Student: The target is the putative septation protein SpoVG from Bacillus mycoides: MEVTDVRLRRVNTEGRMRAIASITLDHEFVVHDIRVIDGNNGLFVAMPSKRTPDGEFRDIAHPINSNTRSKIQDAVLTEYHRLGELEEVEFEEAGAS

The starting binder is this nanobody: EVQLVESGGGVVQPGGSLRLSCAASGFTLSTSLSYWYRQAAGIERELIAAISWQGRRLYVDSVKGRFTISRDNSENTMYLQMNSLRAEDTGLYYCARHNVYRSGDRFDPELIWGQGTLVTVSS

Modelled complex:
Amino acid sequence: MEVTDVRLRRVNTEGRMRAIASITLDHEFVVHDIRVIDGNNGLFVAMPSKRTPDGEFRDIAHPINSNTRSKIQDAVLTEYHRLGELEEVEFEEAGAS
Amino acid sequence: EVQLVESGGGVVQPGGSLRLSCAASGFTLSTSLSYWYRQAAGIERELIAAISWQGRRLYVDSVKGRFTISRDNSENTMYLQMNSLRAEDTGLYYCARHNVYRSGDRFDPELIWGQGTLVTVSS
């Protein structure tokens, strides 16, 4: 399973949320309301969730293994940084000279 | 147990070059976004470069065109090639990557950090 597209908007914040994103999986499936959160130990990617009647939160879509979680987090955070403090350099292209 | 170890720092003249290494043990480095940070005296740690799982390379403007991040998956090692070094590049250089755990909303993922390698650019 591959993340084939990321659409991300950085947000102005009073809280810990830094971005909202959608991902496309294998060109066929979209997950909305993915969030970049500035946690105590760095940025992390939160899956969309619902509040349950008991006041807890339950993810409505989530990876079930660490490999898939890493792919989603990697894709979203790469796009987050590209839209902010870093600039991407295309590999394998000749640099401007 | 997981560990990142930087090496390759040293003293170099302005205009010189250094190659930093970040060797990973206890995990596969290439499965997540990996970073180089630097810290000059009296300044907060600065993100300067990143390499994604798929090999996308990102740089802060101040190092773009002078520094190159790369990864050798067979050696489980990330590199930073630093060319055209300037006095303002002096600092402690760290590698880092995300530790990927599934947690409830109560726990944040943590970065894994190396101990740092010192780069001094002076004549």
């Amino acid at each position: 399973m591959e993340v084939t597209d990321v659409r991300l908007r950085r947000v102005n914040t009073e809280g810990r949320m830094r971005a909202i994103a959608s991902i496309t999986l294998d060109h066929e499936f979209v997950v909305h309301d993915i969030r970049v959160i500035d946690g105590n130990n760095g940025l992390f990617v939160a899956m969309p969730s619902k509040r349950t009647p008991d006041g807890e939160f339950r993810d409505i879509a989530h990876p079930i293994n660490s490999n898939t979680r890493s792919k989603i987090q990697d894709a979203v955070l790469t796009e987050y940084h590209r839209l902010g403090e870093l600039e991407e350099v295309e590999f394998e292209e000749a640099g401007a000279s | 147990e997981v560990q990142l170890v930087e090496s390759g720092g040293g003293v170099v003249q302005p205009g010189g070059s250094l190659r930093l290494s970040c060797a990973a043990s206890g995990f596969t480095l290439s499965t997540s976004l990996s970073y180089w940070y630097r810290q000059a005296a009296g300044i907060e740690r600065e993100l300067i470069a990143a390499i994604s799982w798929q090999g996308r390379r990102l740089y802060v403007d101040s190092v773009k065109g002078r520094f190159t991040i790369s990864r050798d998956n067979s050696e489980n090692t990330m590199y930073l090639q630093m060319n055209s070094l300037r006095a303002e590049d002096t600092g402690l250089y760290y590698c880092a990557r995300h530790n990927v755990y599934r947690s409830g909303d109560r726990f944040d993922p943590e970065l894994i950090w190396g101990q740092g390698t010192l780069v001094t650019v002076s004549s």

Tutor: Every complex here is modelled, and every binding outcome is predicted rather than measured.

Student: Can you tell me whether the binder edit S52N improves or worsens binding to the target?

Tutor: It worsens predicted binding, so the starting design remains our template, the best design so far. S52 in CDR2 rests against target T78, and the mutant has no reliable placement. Asparagine may be too bulky for that spot.

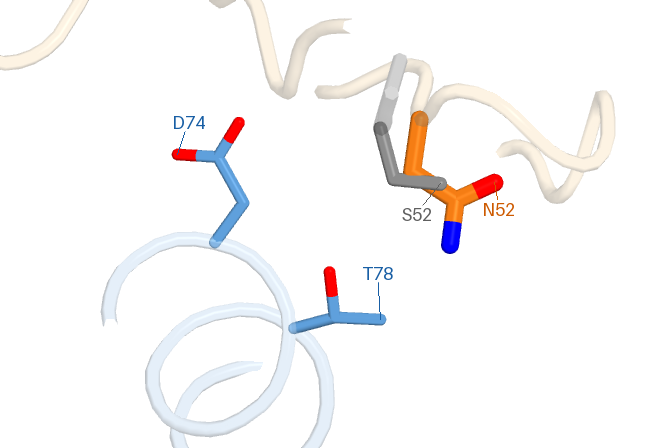
S52N beside target D74 and T78, with the old side chain gray, the new one orange and target residues blue. Here and below, any dashes link polar atoms that lie close in one sampled model; the description keeps to bonds found in a majority of the models.

Student: Say what S52D/R102Y/L111F does to the interaction.

Tutor: It is predicted to loosen it greatly. In the template, S52 meets target T78, while in CDR3, R102 grazes target H62 and P63, and L111 grazes target N41. The mutant cannot be placed with confidence, and no single edit can be blamed.

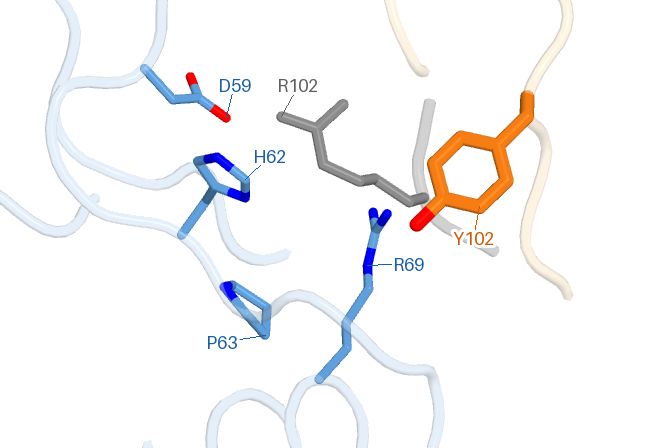
R102Y overlaid on the template's pose, near target D59, H62, P63 and R69.

Student: Does the Y35T/S103G mutant retain less affinity than the template?

Tutor: Yes, far less is predicted. Y35 in CDR1 lies against target H81 and hydrogen-bonds to it, whereas S103 in CDR3 only brushes target R69. No convincing complex emerges. Threonine is probably too short to replace the tyrosine, though the glycine could also contribute.

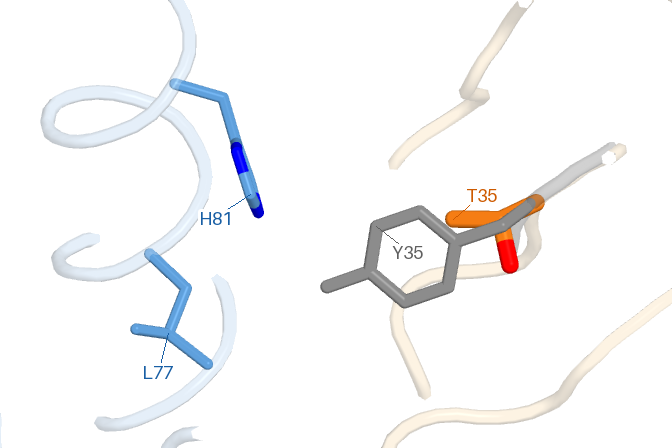
Y35T overlaid on the template's pose, near target L77 and H81.

Student: How's binding affected by L33Q?

Tutor: Very negatively, in the prediction. L33 in CDR1 packs against target L77 and makes a backbone hydrogen bond to target D74. The mutant's position is uncertain, but a polar amide is plausibly a poor substitute in a leucine-to-leucine contact.

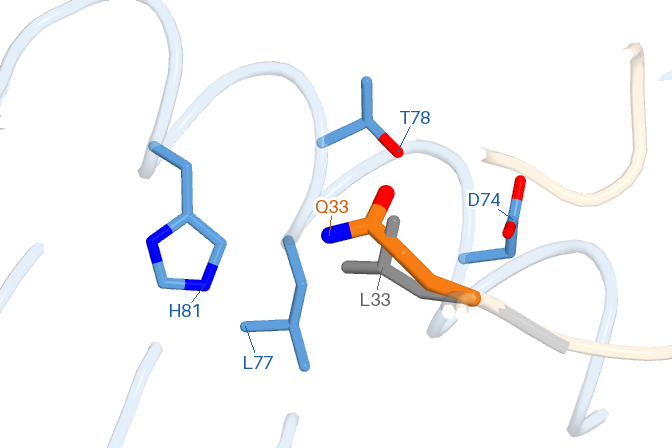
L33Q overlaid on the template's pose, near target D74, L77, T78 and H81.

Student: Does L58E/S103E improve or worsen binding?

Tutor: It sharply worsens predicted binding. L58 in CDR2 nestles among target R82, L86 and E88, while S103 is peripheral. No dependable pose remains. Glutamate at 58 may sacrifice nonpolar packing and repel target E88, but its effect isn't isolated.

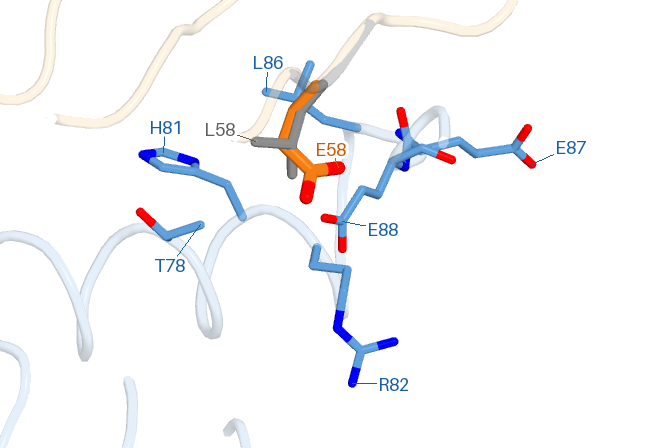
L58E overlaid on the template's pose, near target R82, L86 and E88.

Student: Say what L33G/Q54H does to the interaction.

Tutor: It loosens the modelled interaction severely, leaving no trustworthy placement. Glycine removes the side chain that met target L77, while Q54 in CDR2 had only a faint contact with target E2. Together with L33Q, this suggests that the leucine matters.

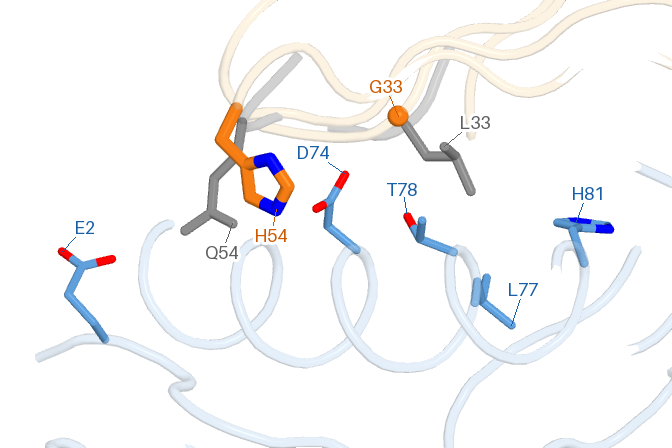
L33G/Q54H overlaid on the template's pose, near target E2, D74 and L77.

Student: Does the L58F/H98D mutant retain less affinity than the template?

Tutor: Yes, its expected affinity is much lower, and its pose is unresolved. Phenylalanine may fit poorly where L58 meets target R82, L86 and E88. In CDR3, aspartate puts a charge where H98 touched the nonpolar target L77. Either could be responsible.

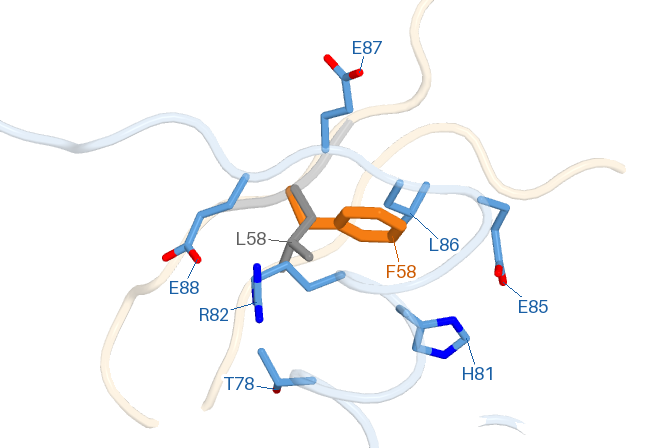
L58F overlaid on the template's pose, near target R82, L86 and E88.

Student: How's binding affected by D108L/P109A?

Tutor: Positively, by prediction, and this mutant becomes the template. In CDR3, D108 had a salt bridge to target R16, a hydrogen bond to the target N40 backbone and contacts with target G39 and F44; P109 also met F44. The replacements only skim the target, L108 at R69 and A109 at F44, R69 and Q73. However, the binder shifts, bringing L33 against target D74, H98 against target Q73 and V100 against target S66. The benefit may come from that repositioning.

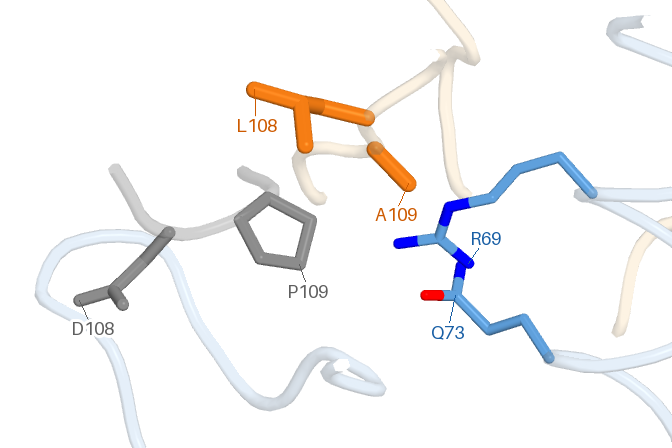
D108L/P109A near target R69 and Q73, with the old binder overlaid on the new pose.

Student: Can you tell me whether S32G improves or worsens binding?

Tutor: Neither; the prediction looks neutral, so the template stays. This CDR1 position hardly reaches target D74 with either residue. Binder W53 gains a contact with target S70, to no evident benefit.

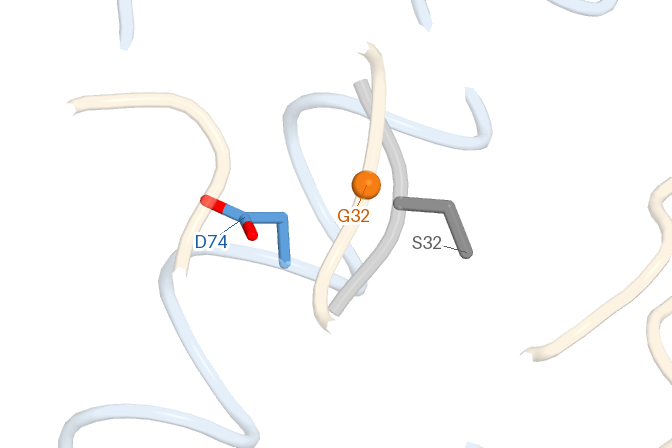
S32G beside target D74.

Student: Say what W53R does to the interaction.

Tutor: It tightens the predicted interaction and is carried forward. W53 in CDR2 leaned on target D74 and made a backbone hydrogen bond to it. Arginine keeps both, adds a hydrogen bond to target N67 and lies along target K71, despite their shared positive charge. A long, flexible hydrogen-bond donor seems to suit this polar patch.

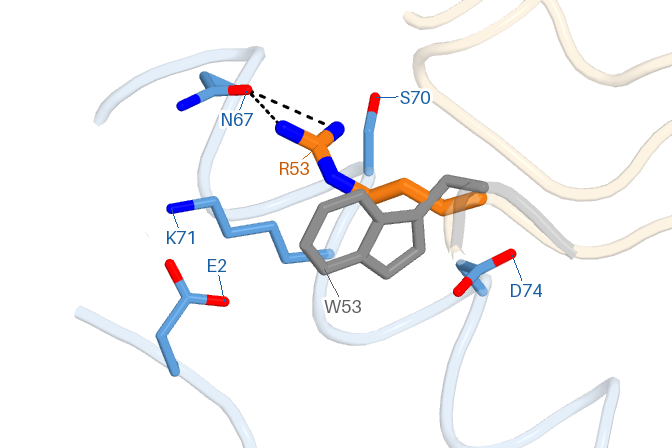
W53R among target E2, N67, S70, K71 and D74.

Student: Does the R53F/L108R mutant retain less affinity than the template?

Tutor: Yes, it is predicted to retain less. F53 keeps the contacts with target K71 and D74, but its ring cannot hydrogen-bond to target N67. Position 108 just brushes target R69 before and after. The lost bond is a plausible cause, although L108R may share the blame.

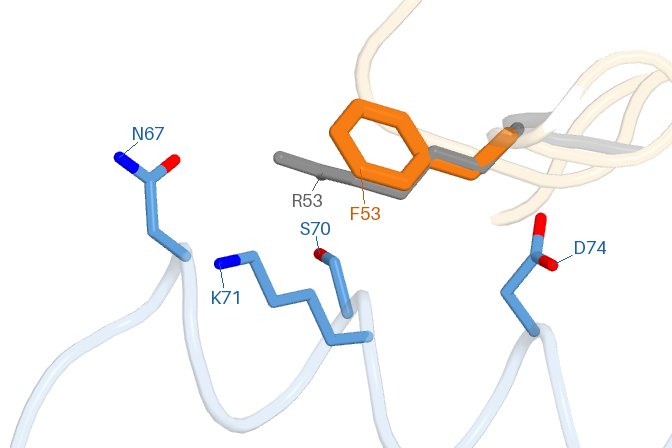
R53F among target N67, S70, K71 and D74.

Student: How's binding affected by S32G/H98Y/F107W?

Tutor: Positively, in the model, and all three edits enter the template. Y98 keeps histidine's hydrogen bond to the target L43 backbone and loses the one to target Q73, but its packing spreads from Q73 alone to target G42, L43 and L77 as well. W107 in CDR3, like the phenylalanine, covers target I64, N65, S66 and R69. G32 stays marginal, and binder L108 now meets target F44. The larger aromatics may fill the surface better, though neither is tested alone.

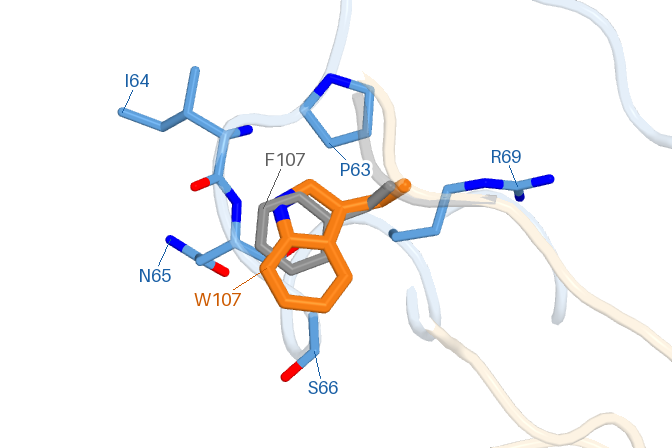
F107W beside target P63, I64, N65, S66 and R69.

Student: Does R56Y improve or worsen binding?

Tutor: It worsens computed binding greatly. R56 in CDR2 rests on target T78 and E88, forming a salt bridge with the latter. Tyrosine trades these for a contact with target F91, and binder L58 loses target R82. The charge pair appears important, even with the positive R82 nearby.

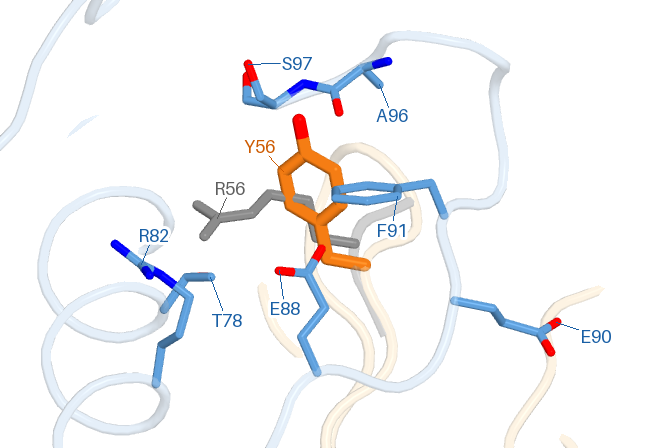
R56Y with target T78, R82, E88 and F91.

Student: Say what Y35N/L58Y/Y59N does to the interaction.

Tutor: It is expected to loosen it drastically. The edits disturb Y35 on target H81, L58 among target R82, L86 and E88, and Y59 in CDR2, which touches target V89 and pairs backbones with target E87. With three changes and no credible pose, their effects can't be separated.

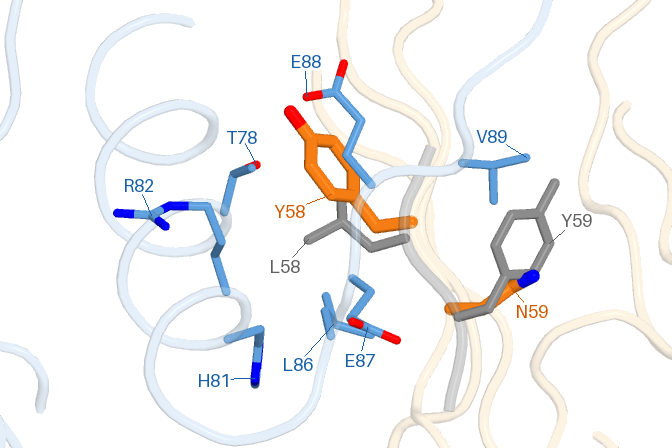
L58Y/Y59N with target R82, L86, E87, E88 and V89.

Student: Does the R53Y mutant retain less affinity than the template?

Tutor: Yes, its predicted affinity is lower. In the current template, R53 forms a salt bridge with target E2. Tyrosine makes a hydrogen bond there instead and preserves the contacts with target K71 and D74. That suggests arginine's charge offers something an aromatic ring lacks.

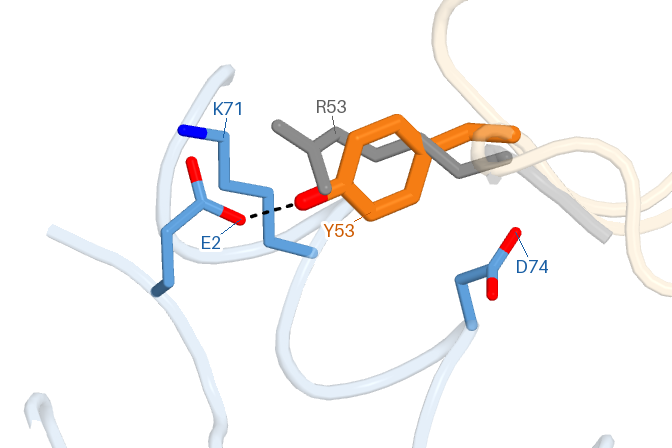
R53Y beside target E2, K71 and D74.

Student: How's binding affected by G55W?

Tutor: It isn't, really, according to the prediction. Neither residue at this CDR2 position makes a lasting contact with the target, so the extra bulk seems merely tolerated. The template keeps glycine.

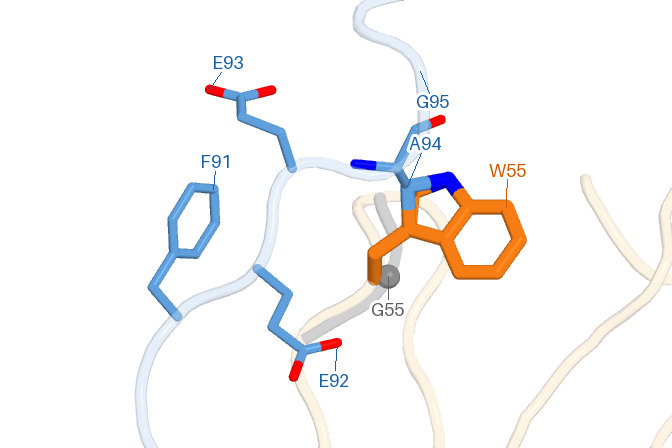
G55W with target F91 through G95.

Student: Can you tell me whether R53Y/Y98P/A109P improves or worsens binding?

Tutor: It worsens predicted binding by a wide margin. Y53 again gives up the salt bridge to target E2. P98 retains only target L77, losing the other packing and the bond to the target L43 backbone. P109 reaches target F44, but L108 leaves it, and W107 loses target N65 and S66. The prolines may distort CDR3, adding to the cost of R53Y.

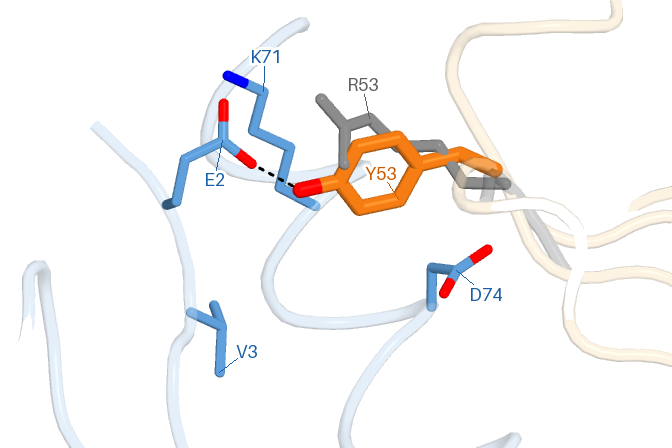
R53Y with target E2, V3, K71 and D74.

Student: Say what R57Y/L111S does to the interaction.

Tutor: It loosens the modelled interaction a great deal. Position 57 in CDR2 keeps its backbone pairing with target V89, so the contacts show no fault there. S111 loses the backbone hydrogen bond that L111 made with target N41. Binder Y98 also loses target L77 and its bond to target L43, and L108 parts from target F44. Leucine at 111 may help hold CDR3 in shape, though R57Y can't be cleared.

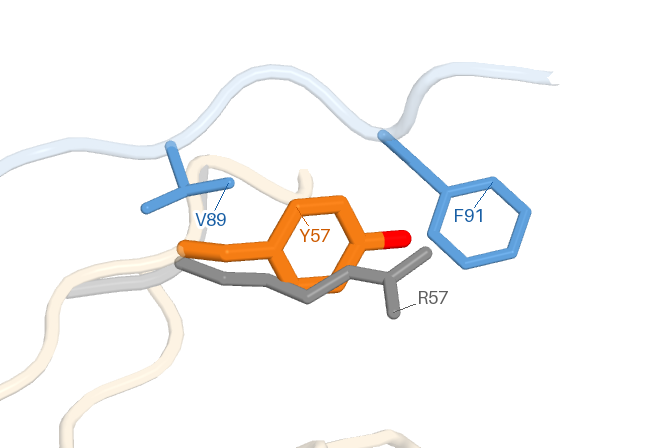
R57Y beside target V89 and F91.

Student: Does the S52R/L111R mutant retain less affinity than the template?

Tutor: Yes, much less is predicted, and no reliable complex emerges. Arginine may crowd target T78 where S52 fitted, or upset the backbone pairing of position 111 with target N41.

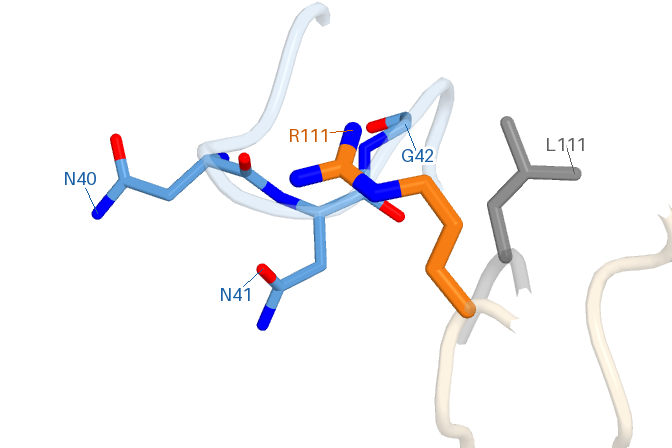
L111R overlaid on the template's pose, near target N40, N41 and G42.

Student: Which design comes out best overall?

Tutor: The template carrying S32G/W53R/H98Y/F107W/D108L/P109A. Its predicted binding is far better than the starting design's, with moderate confidence in the interface. Its sequence is: EVQLVESGGGVVQPGGSLRLSCAASGFTLSTGLSYWYRQAAGIERELIAAISRQGRRLYVDSVKGRFTISRDNSENTMYLQMNSLRAEDTGLYYCARYNVYRSGDRWLAELIWGQGTLVTVSS

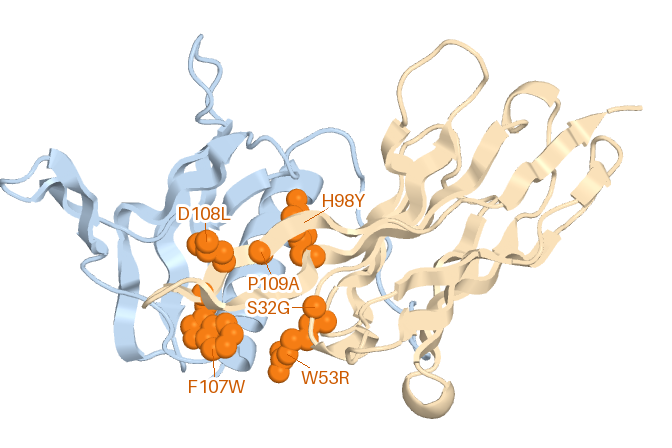
The final complex, with the target pale blue, the binder pale orange and side chains that differ from the start as orange spheres.

Student: So what does this target want from a binder?

Tutor: Along the target helix bearing D74, L77, T78 and H81, the predictions favor a nonpolar leucine at binder position 33, a hydrogen-bonding tyrosine at 35 and a small serine at 52. They favor arginines at 53 and 56, within reach of target E2 and E88. Binder L58 sits against target R82 and L86, while the backbones of 57 and 59 pair with target V89 and E87.

In CDR3, they favor large aromatics, with Y98 spanning target L43, Q73 and L77, and W107 covering target I64, N65, S66 and R69. They also prefer L108 with A109 to the original pair, and L111 beside target N41. The evidence for 35, 58 and all of CDR3 comes from combined edits, so those preferences are less certain individually.

The predictions argue against glutamine or glycine at 33, larger residues at 52 and aromatics in place of either arginine. More tentatively, they discourage shortening Y35, replacing L58 or L111, and putting aspartate or proline at 98.